# Mutating an antibody Fv against a Rap1a/Tai family immunity protein

Target, a Rap1a/Tai family immunity protein from Gammaproteobacteria: MITCSASATFTSGNDLKSYMDENEKGGTFLGGVYSGYVIGVHDAFDSVLFCTPENVTAGQVTAVISKYMKANPELWNQPADAIIVEALKKAFPCKKF

Starting Fv (numbered sequentially along each chain, with H: for heavy and L: for light, while target residues have no prefix): VH: QVQLVQSGAEMKKPGASVKVSCKASGYTFTNYAIHWVRQAPGQGLEWMGWIDHDDDETNYAQKFQDWVTMTRDTSINTAYMELRLRSDDTAVYYCARGGPFVAAPGLEDWGQGTLVTVSS VL: DIQMTQSPSFLSASVGDRVTITCRASQGNSPYLAWYQQKPGKAPKLLIYAAYSLHRGVPSRFGGSGSGTEFTLTISSLQPEDFATYYCQQLYRELFTFGPGTKVEIK

Predicted structure:
Amino acid sequence: MITCSASATFTSGNDLKSYMDENEKGGTFLGGVYSGYVIGVHDAFDSVLFCTPENVTAGQVTAVISKYMKANPELWNQPADAIIVEALKKAFPCKKF
Amino acid sequence: QVQLVQSGAEMKKPGASVKVSCKASGYTFTNYAIHWVRQAPGQGLEWMGWIDHDDDETNYAQKFQDWVTMTRDTSINTAYMELRLRSDDTAVYYCARGGPFVAAPGLEDWGQGTLVTVSS
Amino acid sequence: DIQMTQSPSFLSASVGDRVTITCRASQGNSPYLAWYQQKPGKAPKLLIYAAYSLHRGVPSRFGGSGSGTEFTLTISSLQPEDFATYYCQQLYRELFTFGPGTKVEIK
Repeated sequence: MITCSASATFTSGNDLKSYMDENEKGGTFLGGVYSGYVIGVHDAFDSVLFCTPENVTAGQVTAVISKYMKANPELWNQPADAIIVEALKKAFPCKKF
Repeated sequence: QVQLVQSGAEMKKPGASVKVSCKASGYTFTNYAIHWVRQAPGQGLEWMGWIDHDDDETNYAQKFQDWVTMTRDTSINTAYMELRLRSDDTAVYYCARGGPFVAAPGLEDWGQGTLVTVSS
Repeated sequence: DIQMTQSPSFLSASVGDRVTITCRASQGNSPYLAWYQQKPGKAPKLLIYAAYSLHRGVPSRFGGSGSGTEFTLTISSLQPEDFATYYCQQLYRELFTFGPGTKVEIK
């Protein structure tokens, strides 16, 4: 069953891709939406699903997501937050010990 | 309707392994991680680990790190937990599905449990 | 790593009582705290996730509160079907850690 919370249906990977393209142009509203969405998801799950080191900047996080998006077009039909979390889990895993 | 249906009860000796299956239906299997939780008779819940939703990465509780292997077969929507058994591993073993990433993870749906009895 | 405690371990209460169960984590400042209900012979059921949010189908008499390392589950008016064991569970640093449980019995 698809759960129907408004947040689960707002942003797909395809939507995120279009925001990413706008972000690369610079100075657009949807480019700002890209950065805000990515950092919002990061802040919601940091220290919970992944562990971002103290010296990593918001720009670096955003760059990690852009790279992952470009490398994985087969995922663009997935929810945008799931894509972001997966990318950050791979880039910044929590130390087990 | 989400369902997680587990394999039947097992009786094993210490040193043997058990492989418990968990067949999922009613949702997109590859969008949600599968967790394994056990409960010894009369005791509380103990999280064992999970297998990631899209790529078979696993995360095990330290206690189980060298003893458990979690796998899945996405072609039949089935997760597996294999455990090398010790005498104190008698328990009911549950599989459970986590919530979607946007909502904070809770274990929303649970299998019926599989009793594994370890006796000499 | 993470140690969880629950208090009380056991309580006896009457139908209609207000019940409060406390869960403490040894570390973590995570809002991702869940509560589960388990009846004998059954799998646990999710009641509350993200400390405050009722899972769908859960009666409004259940409520969650707290932050940081201390969280509470409240049942505002205990019903006969609420006699069960209740577990908290925290997600922090990729670890899912259950509390030891609180058994609620009818007086």

Structures and binding effects alike are computed rather than measured, with each design judged by how a model scores its interface.

## Variant 1: L:L91F

L:Leu91 in CDR-L3 rests against Val48 and Leu49 in a target loop. With phenylalanine here, the Fv is predicted to bind far worse. No reliable pose emerges, perhaps because the ring is too bulky for this spot. The starting design remains the template, the best design so far.

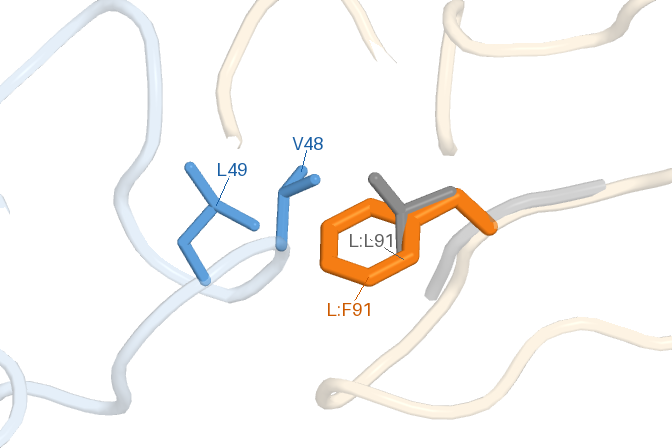
L:L91F overlaid on the template's pose near Val48 and Leu49, with the old side chain gray, the new one orange and target residues blue. Throughout, dashed lines are the polar contacts of just the one model drawn; the text follows the consensus of the predictions, so the two can differ.

## Variant 2: H:N31M

H:Asn31 in CDR-H1 only grazes Gln78. Predicted affinity is about the same with methionine, and the template stays. H:Met31 finds no lasting partner, which suggests a peripheral position, although H:Val102 now meets Phe45.

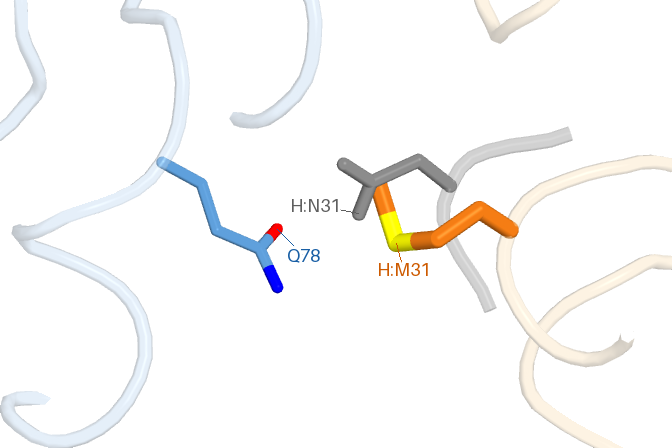
H:N31M beside Gln78.

## Variant 3: H:T58Q

H:Thr58 in CDR-H2 brushes Lys96. The modelled interaction hardly changes, so the mutation is not kept. The longer glutamine remains at the fringe of Lys96, and H:Val102 again picks up Phe45 without evident benefit.

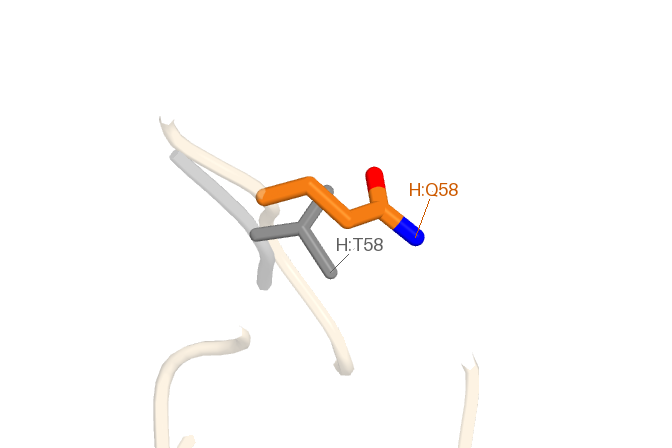
H:T58Q, with no target residue near enough to draw.

## Variant 4: H:D54F

H:Asp54 in CDR-H2 holds its negative charge close to that of Glu86. The variant is predicted to bind better and becomes the template. The pose shifts, and H:Phe54 lies against Leu75, Ala82 and Glu86 on the target's helices. The mutation probably both relieves repulsion and covers nonpolar surface.

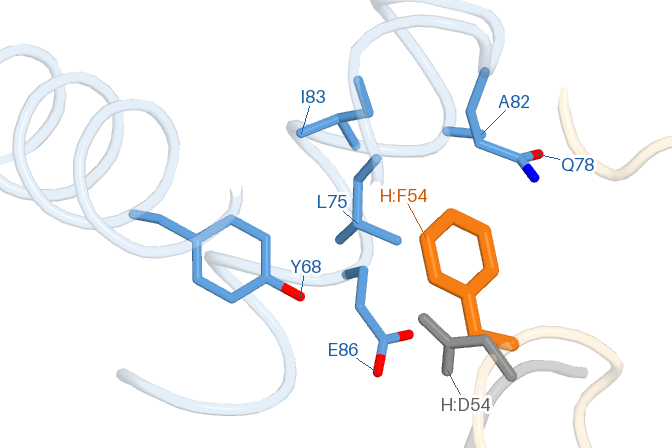
H:D54F among target residues including Leu75, Ala82 and Glu86.

## Variant 5: H:V102P

H:Val102 in CDR-H3 originally touches Ser7 and Asp81, but has no stable contact in the shifted template. Predicted affinity rises with proline, which is carried forward. H:Pro102 nestles against Phe45, Asp81, Ala82 and Val85, while H:Pro100 gains Ser7 and H:Phe101 gains Lys89. The compact ring likely suits this largely nonpolar patch and may stiffen the loop.

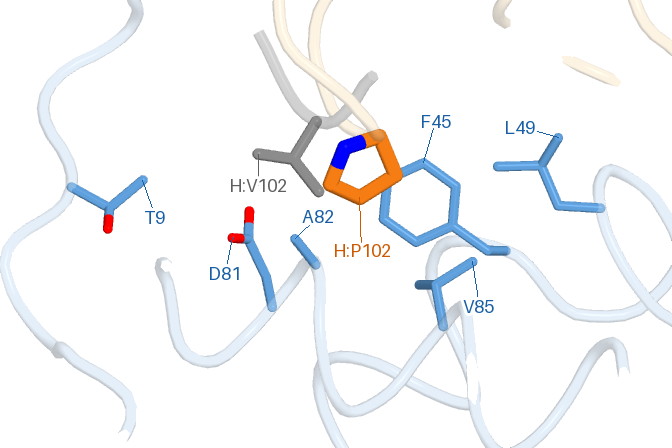
H:V102P with Phe45, Asp81, Ala82 and Val85 nearby.

## Variant 6: H:E57D and L:E94M

H:Glu57 in CDR-H2 forms a salt bridge with Lys90, near the like charge of Glu86. L:Glu94 in CDR-L3 touches Leu49 and Cys94, hydrogen-bonds to the Cys94 backbone and pairs backbone to backbone with Val48. The double mutant is inferior by the score and is dropped.

H:Asp57 has no consistent partner, and L:Met94 keeps Val48 and Leu49 but loses Cys94. Either loss could be responsible.

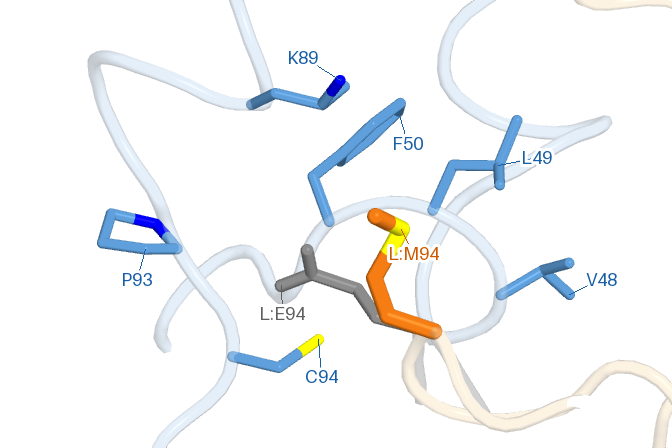
L:E94M near Val48, Leu49 and Cys94.

## Variant 7: H:E57D and L:N29K

H:Glu57, the partner of Lys90, is shortened again, now alongside a mutation at L:Asn29, a CDR-L1 residue with no regular target contact. Predicted affinity holds roughly level, and the template is unchanged. This time H:Asp57 keeps the salt bridge, still near Glu86, and L:Lys29 stays unengaged. The preserved contacts may explain the tolerance.

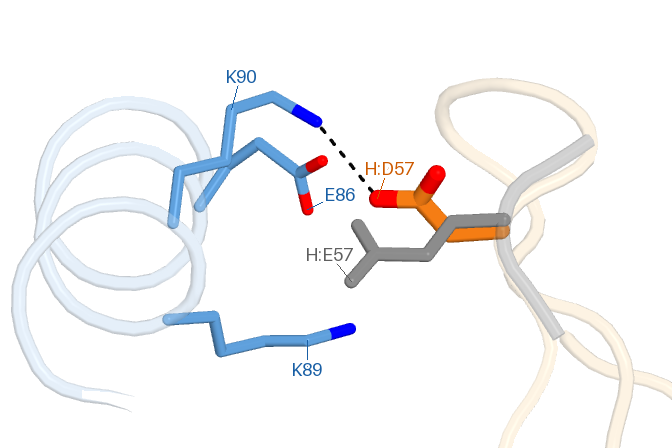
H:E57D beside Glu86, Lys89 and Lys90.

## Variant 8: L:E94M

L:Glu94, which engages Val48, Leu49 and Cys94, is now mutated alone. The modelled interaction gets weaker, so the template stands. Methionine retains the Val48 backbone bond and the Leu49 contact, but gives up both packing and hydrogen bonding with Cys94. That loss is the likely cost, and it could also account for variant 6.

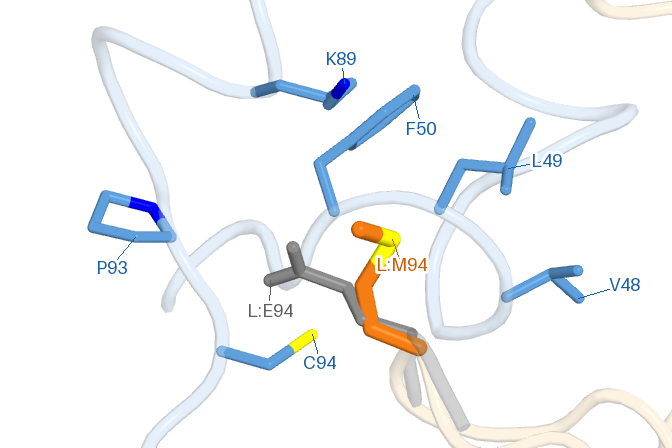
L:E94M with Val48, Leu49, Lys89 and Cys94.

## Variant 9: H:A104Y and L:E94M

H:Ala104 in CDR-H3, which has no persistent contact, becomes tyrosine, while L:Glu94 at the Cys94 backbone again becomes methionine. This pair is superior by the score, and both mutations enter the template.

H:Tyr104 has no persistent contact either. L:Met94 still lacks Cys94 but now reaches Lys89. H:Phe101 and L:Tyr32 gain Leu49, and L:Ser30 gains Val48. In exchange, H:Phe54 leaves Leu75, H:Pro100 leaves Ser7, and H:Glu57 loses its bridge to Lys90.

Only the tyrosine separates this design from variant 8, so it appears to help indirectly, perhaps by resettling the loops around Val48 and Leu49. Whether it helps without L:Met94 is untested.

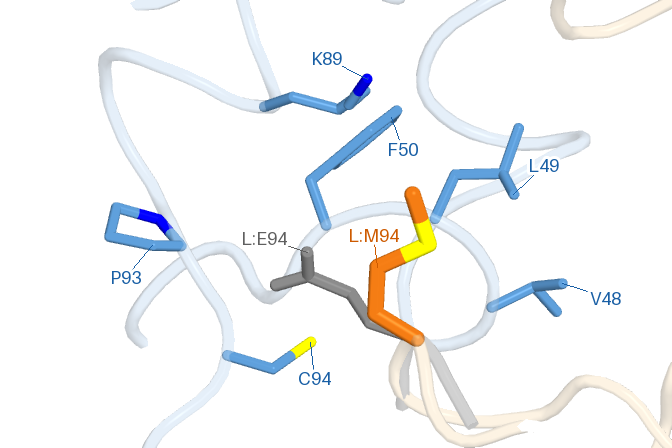
L:E94M amid Val48, Leu49, Lys89 and Cys94.

## Variant 10: L:N29K

In the current template, L:Asn29 lightly touches Val48. Predicted affinity falls sharply with lysine, which is not kept. L:Lys29 has no settled contact, and the recent gains of H:Phe101, L:Ser30 and L:Tyr32 at Val48 and Leu49 vanish. Instead, H:Phe101 meets Ala82, L:Leu91 meets Val48, and L:Tyr32 hydrogen-bonds to the Ala44 backbone. Since variant 7 tolerates this lysine, it probably disturbs an arrangement specific to the newer template.

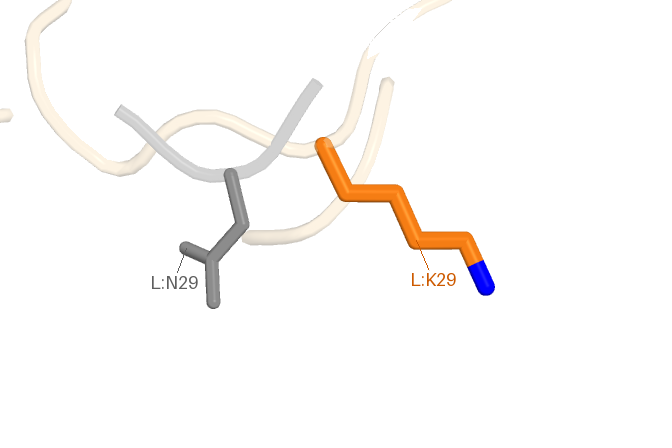
L:N29K, with no target residue within drawing range.

## Variant 11: L:N29K and L:Y32F

The same lysine substitution at the edge of Val48 is combined with removal of the hydroxyl from L:Tyr32, a CDR-L1 residue lying against Phe45, Val48 and Leu49. The variant is predicted to bind much worse and is set aside. L:Phe32 holds Phe45 and Val48 but not Leu49, and L:Ser30 loses Val48. New contacts elsewhere with Ala82, Val85 and Val48 do not compensate. L:N29K is very costly alone, so the hydroxyl's role remains unclear.

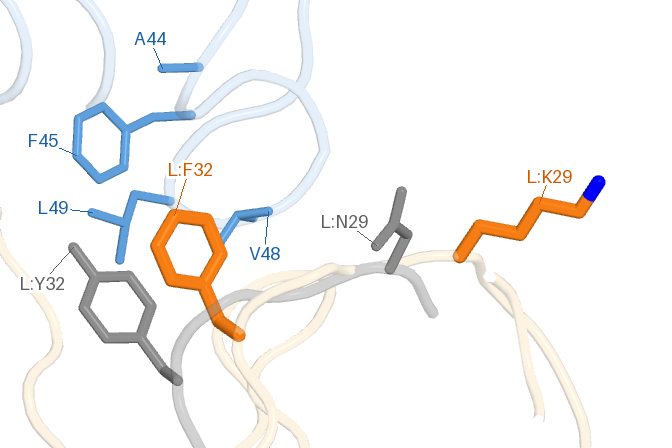
L:Y32F and L:N29K, shown with Ala44, Phe45, Val48 and Leu49.

## Variant 12: L:L95E

L:Leu95 in CDR-L3 makes no sustained contact with the target. With glutamate, the modelled interaction gets far weaker, and the template keeps leucine. L:Glu95 is equally unengaged, but L:Tyr32 and L:Leu91 lose Leu49 and L:Ser30 loses Val48, while L:Leu91 gains Val48 and H:Pro100 regains Ser7. The effect looks indirect: a charge here may upset the packing that supports the binding loops.

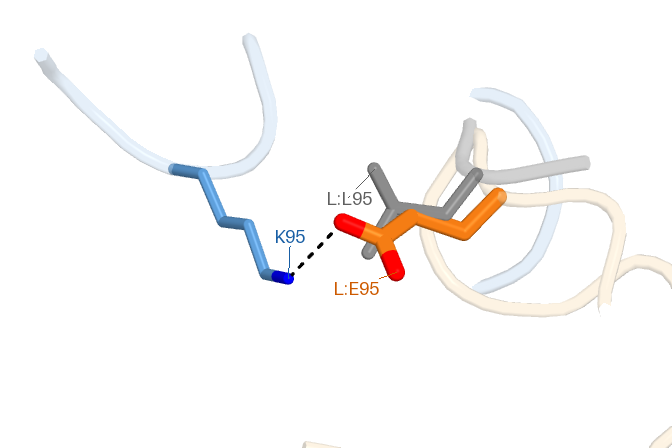
L:L95E near the target's Lys95.

## Variant 13: H:D52N

H:Asp52 in CDR-H2 forms a salt bridge with Lys89 while sitting close to Glu86. The neutral amide is far inferior by the score and is not adopted. H:Asn52 hydrogen-bonds to Glu86 and H:Phe54 regains Leu75, but the bridge is gone. Attraction to Lys89 apparently outweighs any repulsion from Glu86.

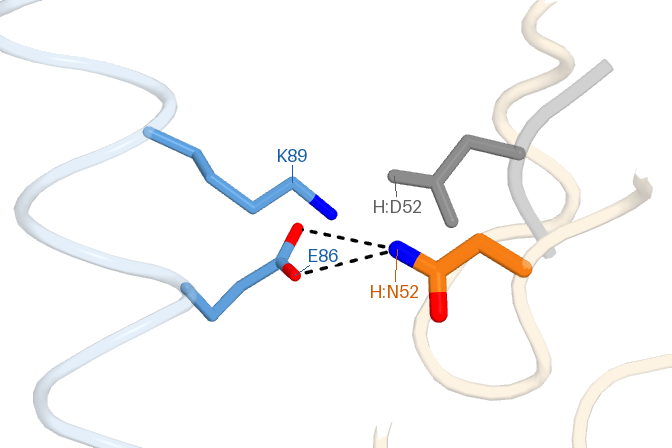
H:D52N with Glu86 and Lys89.

## Variant 14: L:Y32R and L:Y92K

L:Tyr32 covers Phe45, Val48 and Leu49, and L:Tyr92 in CDR-L3 lies against Ser47 and Val48. With both made basic, predicted affinity falls steeply, leaving the template in place. The Fv cannot be placed with confidence. Flexible, charged side chains probably suit this mostly hydrophobic surface poorly, though the two effects cannot be separated.

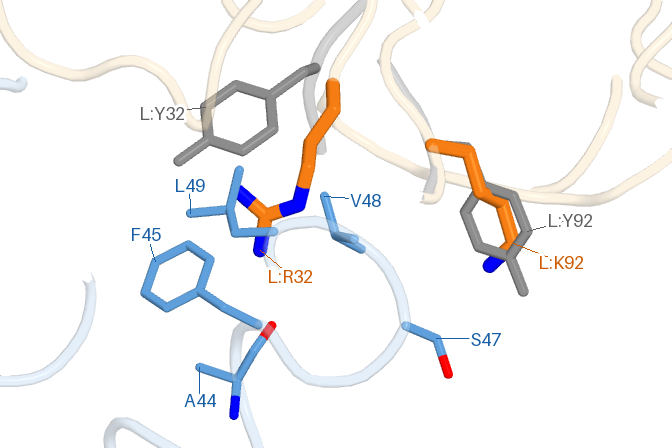
L:Y32R and L:Y92K overlaid on the template's pose near Phe45, Ser47, Val48 and Leu49.

## Variant 15: H:E57D

H:Glu57 has no firm target contact in this template. The aspartate variant is predicted to bind far worse and is discarded. H:Asp57 forms a salt bridge with Lys89, H:Phe54 gains Leu75 and Ala82, and H:Phe101 gains Val85. However, L:Ser30 loses Val48 and L:Tyr32 loses Leu49. Given the neutral result in variant 7, the cost may come from disrupting light-chain contacts particular to this template.

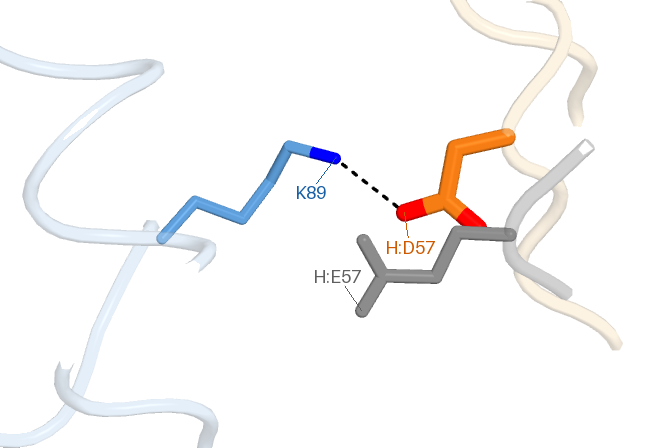
H:E57D beside Lys89.

## The final design and what the target wants

Variant 9 is the best overall, carrying H:D54F, H:V102P, H:A104Y and L:E94M. It is predicted to bind far better than the starting Fv, with moderate confidence in the modelled interface.

Final sequence: VH: QVQLVQSGAEMKKPGASVKVSCKASGYTFTNYAIHWVRQAPGQGLEWMGWIDHFDDETNYAQKFQDWVTMTRDTSINTAYMELRLRSDDTAVYYCARGGPFPAYPGLEDWGQGTLVTVSS VL: DIQMTQSPSFLSASVGDRVTITCRASQGNSPYLAWYQQKPGKAPKLLIYAAYSLHRGVPSRFGGSGSGTEFTLTISSLQPEDFATYYCQQLYRMLFTFGPGTKVEIK

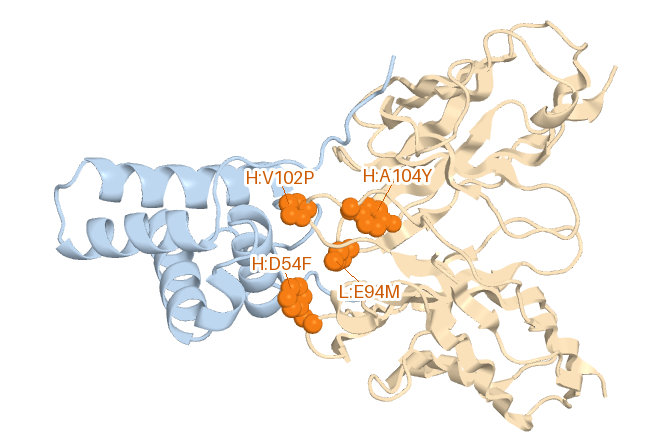
The final complex, with the target pale blue, the binder pale orange and side chains that differ from the start as orange spheres.

The predictions favor nonpolar coverage of Phe45, Val48 and Leu49, supplied by the aromatic L:Tyr32, L:Tyr92 and H:Phe101 together with L:Leu91 and L:Met94. L:Ser30 adds a contact with Val48, and the backbones of L:Arg93 and L:Met94 hydrogen-bond to the same target loop.

On the helices, they favor a compact proline at H:102 and phenylalanine over aspartate at H:54, next to Glu86. Acidic side chains fit at H:52 and H:55, where they pair with Lys89 and Lys90, though only H:52 is tested. Methionine at L:94 is favored only alongside H:Tyr104.

The predictions argue against a ring at L:91, paired positive charges at L:32 and L:92, an acid at L:95 and neutralizing H:Asp52. In the final design they also disfavor L:Lys29 and H:Asp57. Both loosen the contacts of CDR-L1 with Val48 and Leu49, so a mutation tolerated on one template needs rechecking on the next.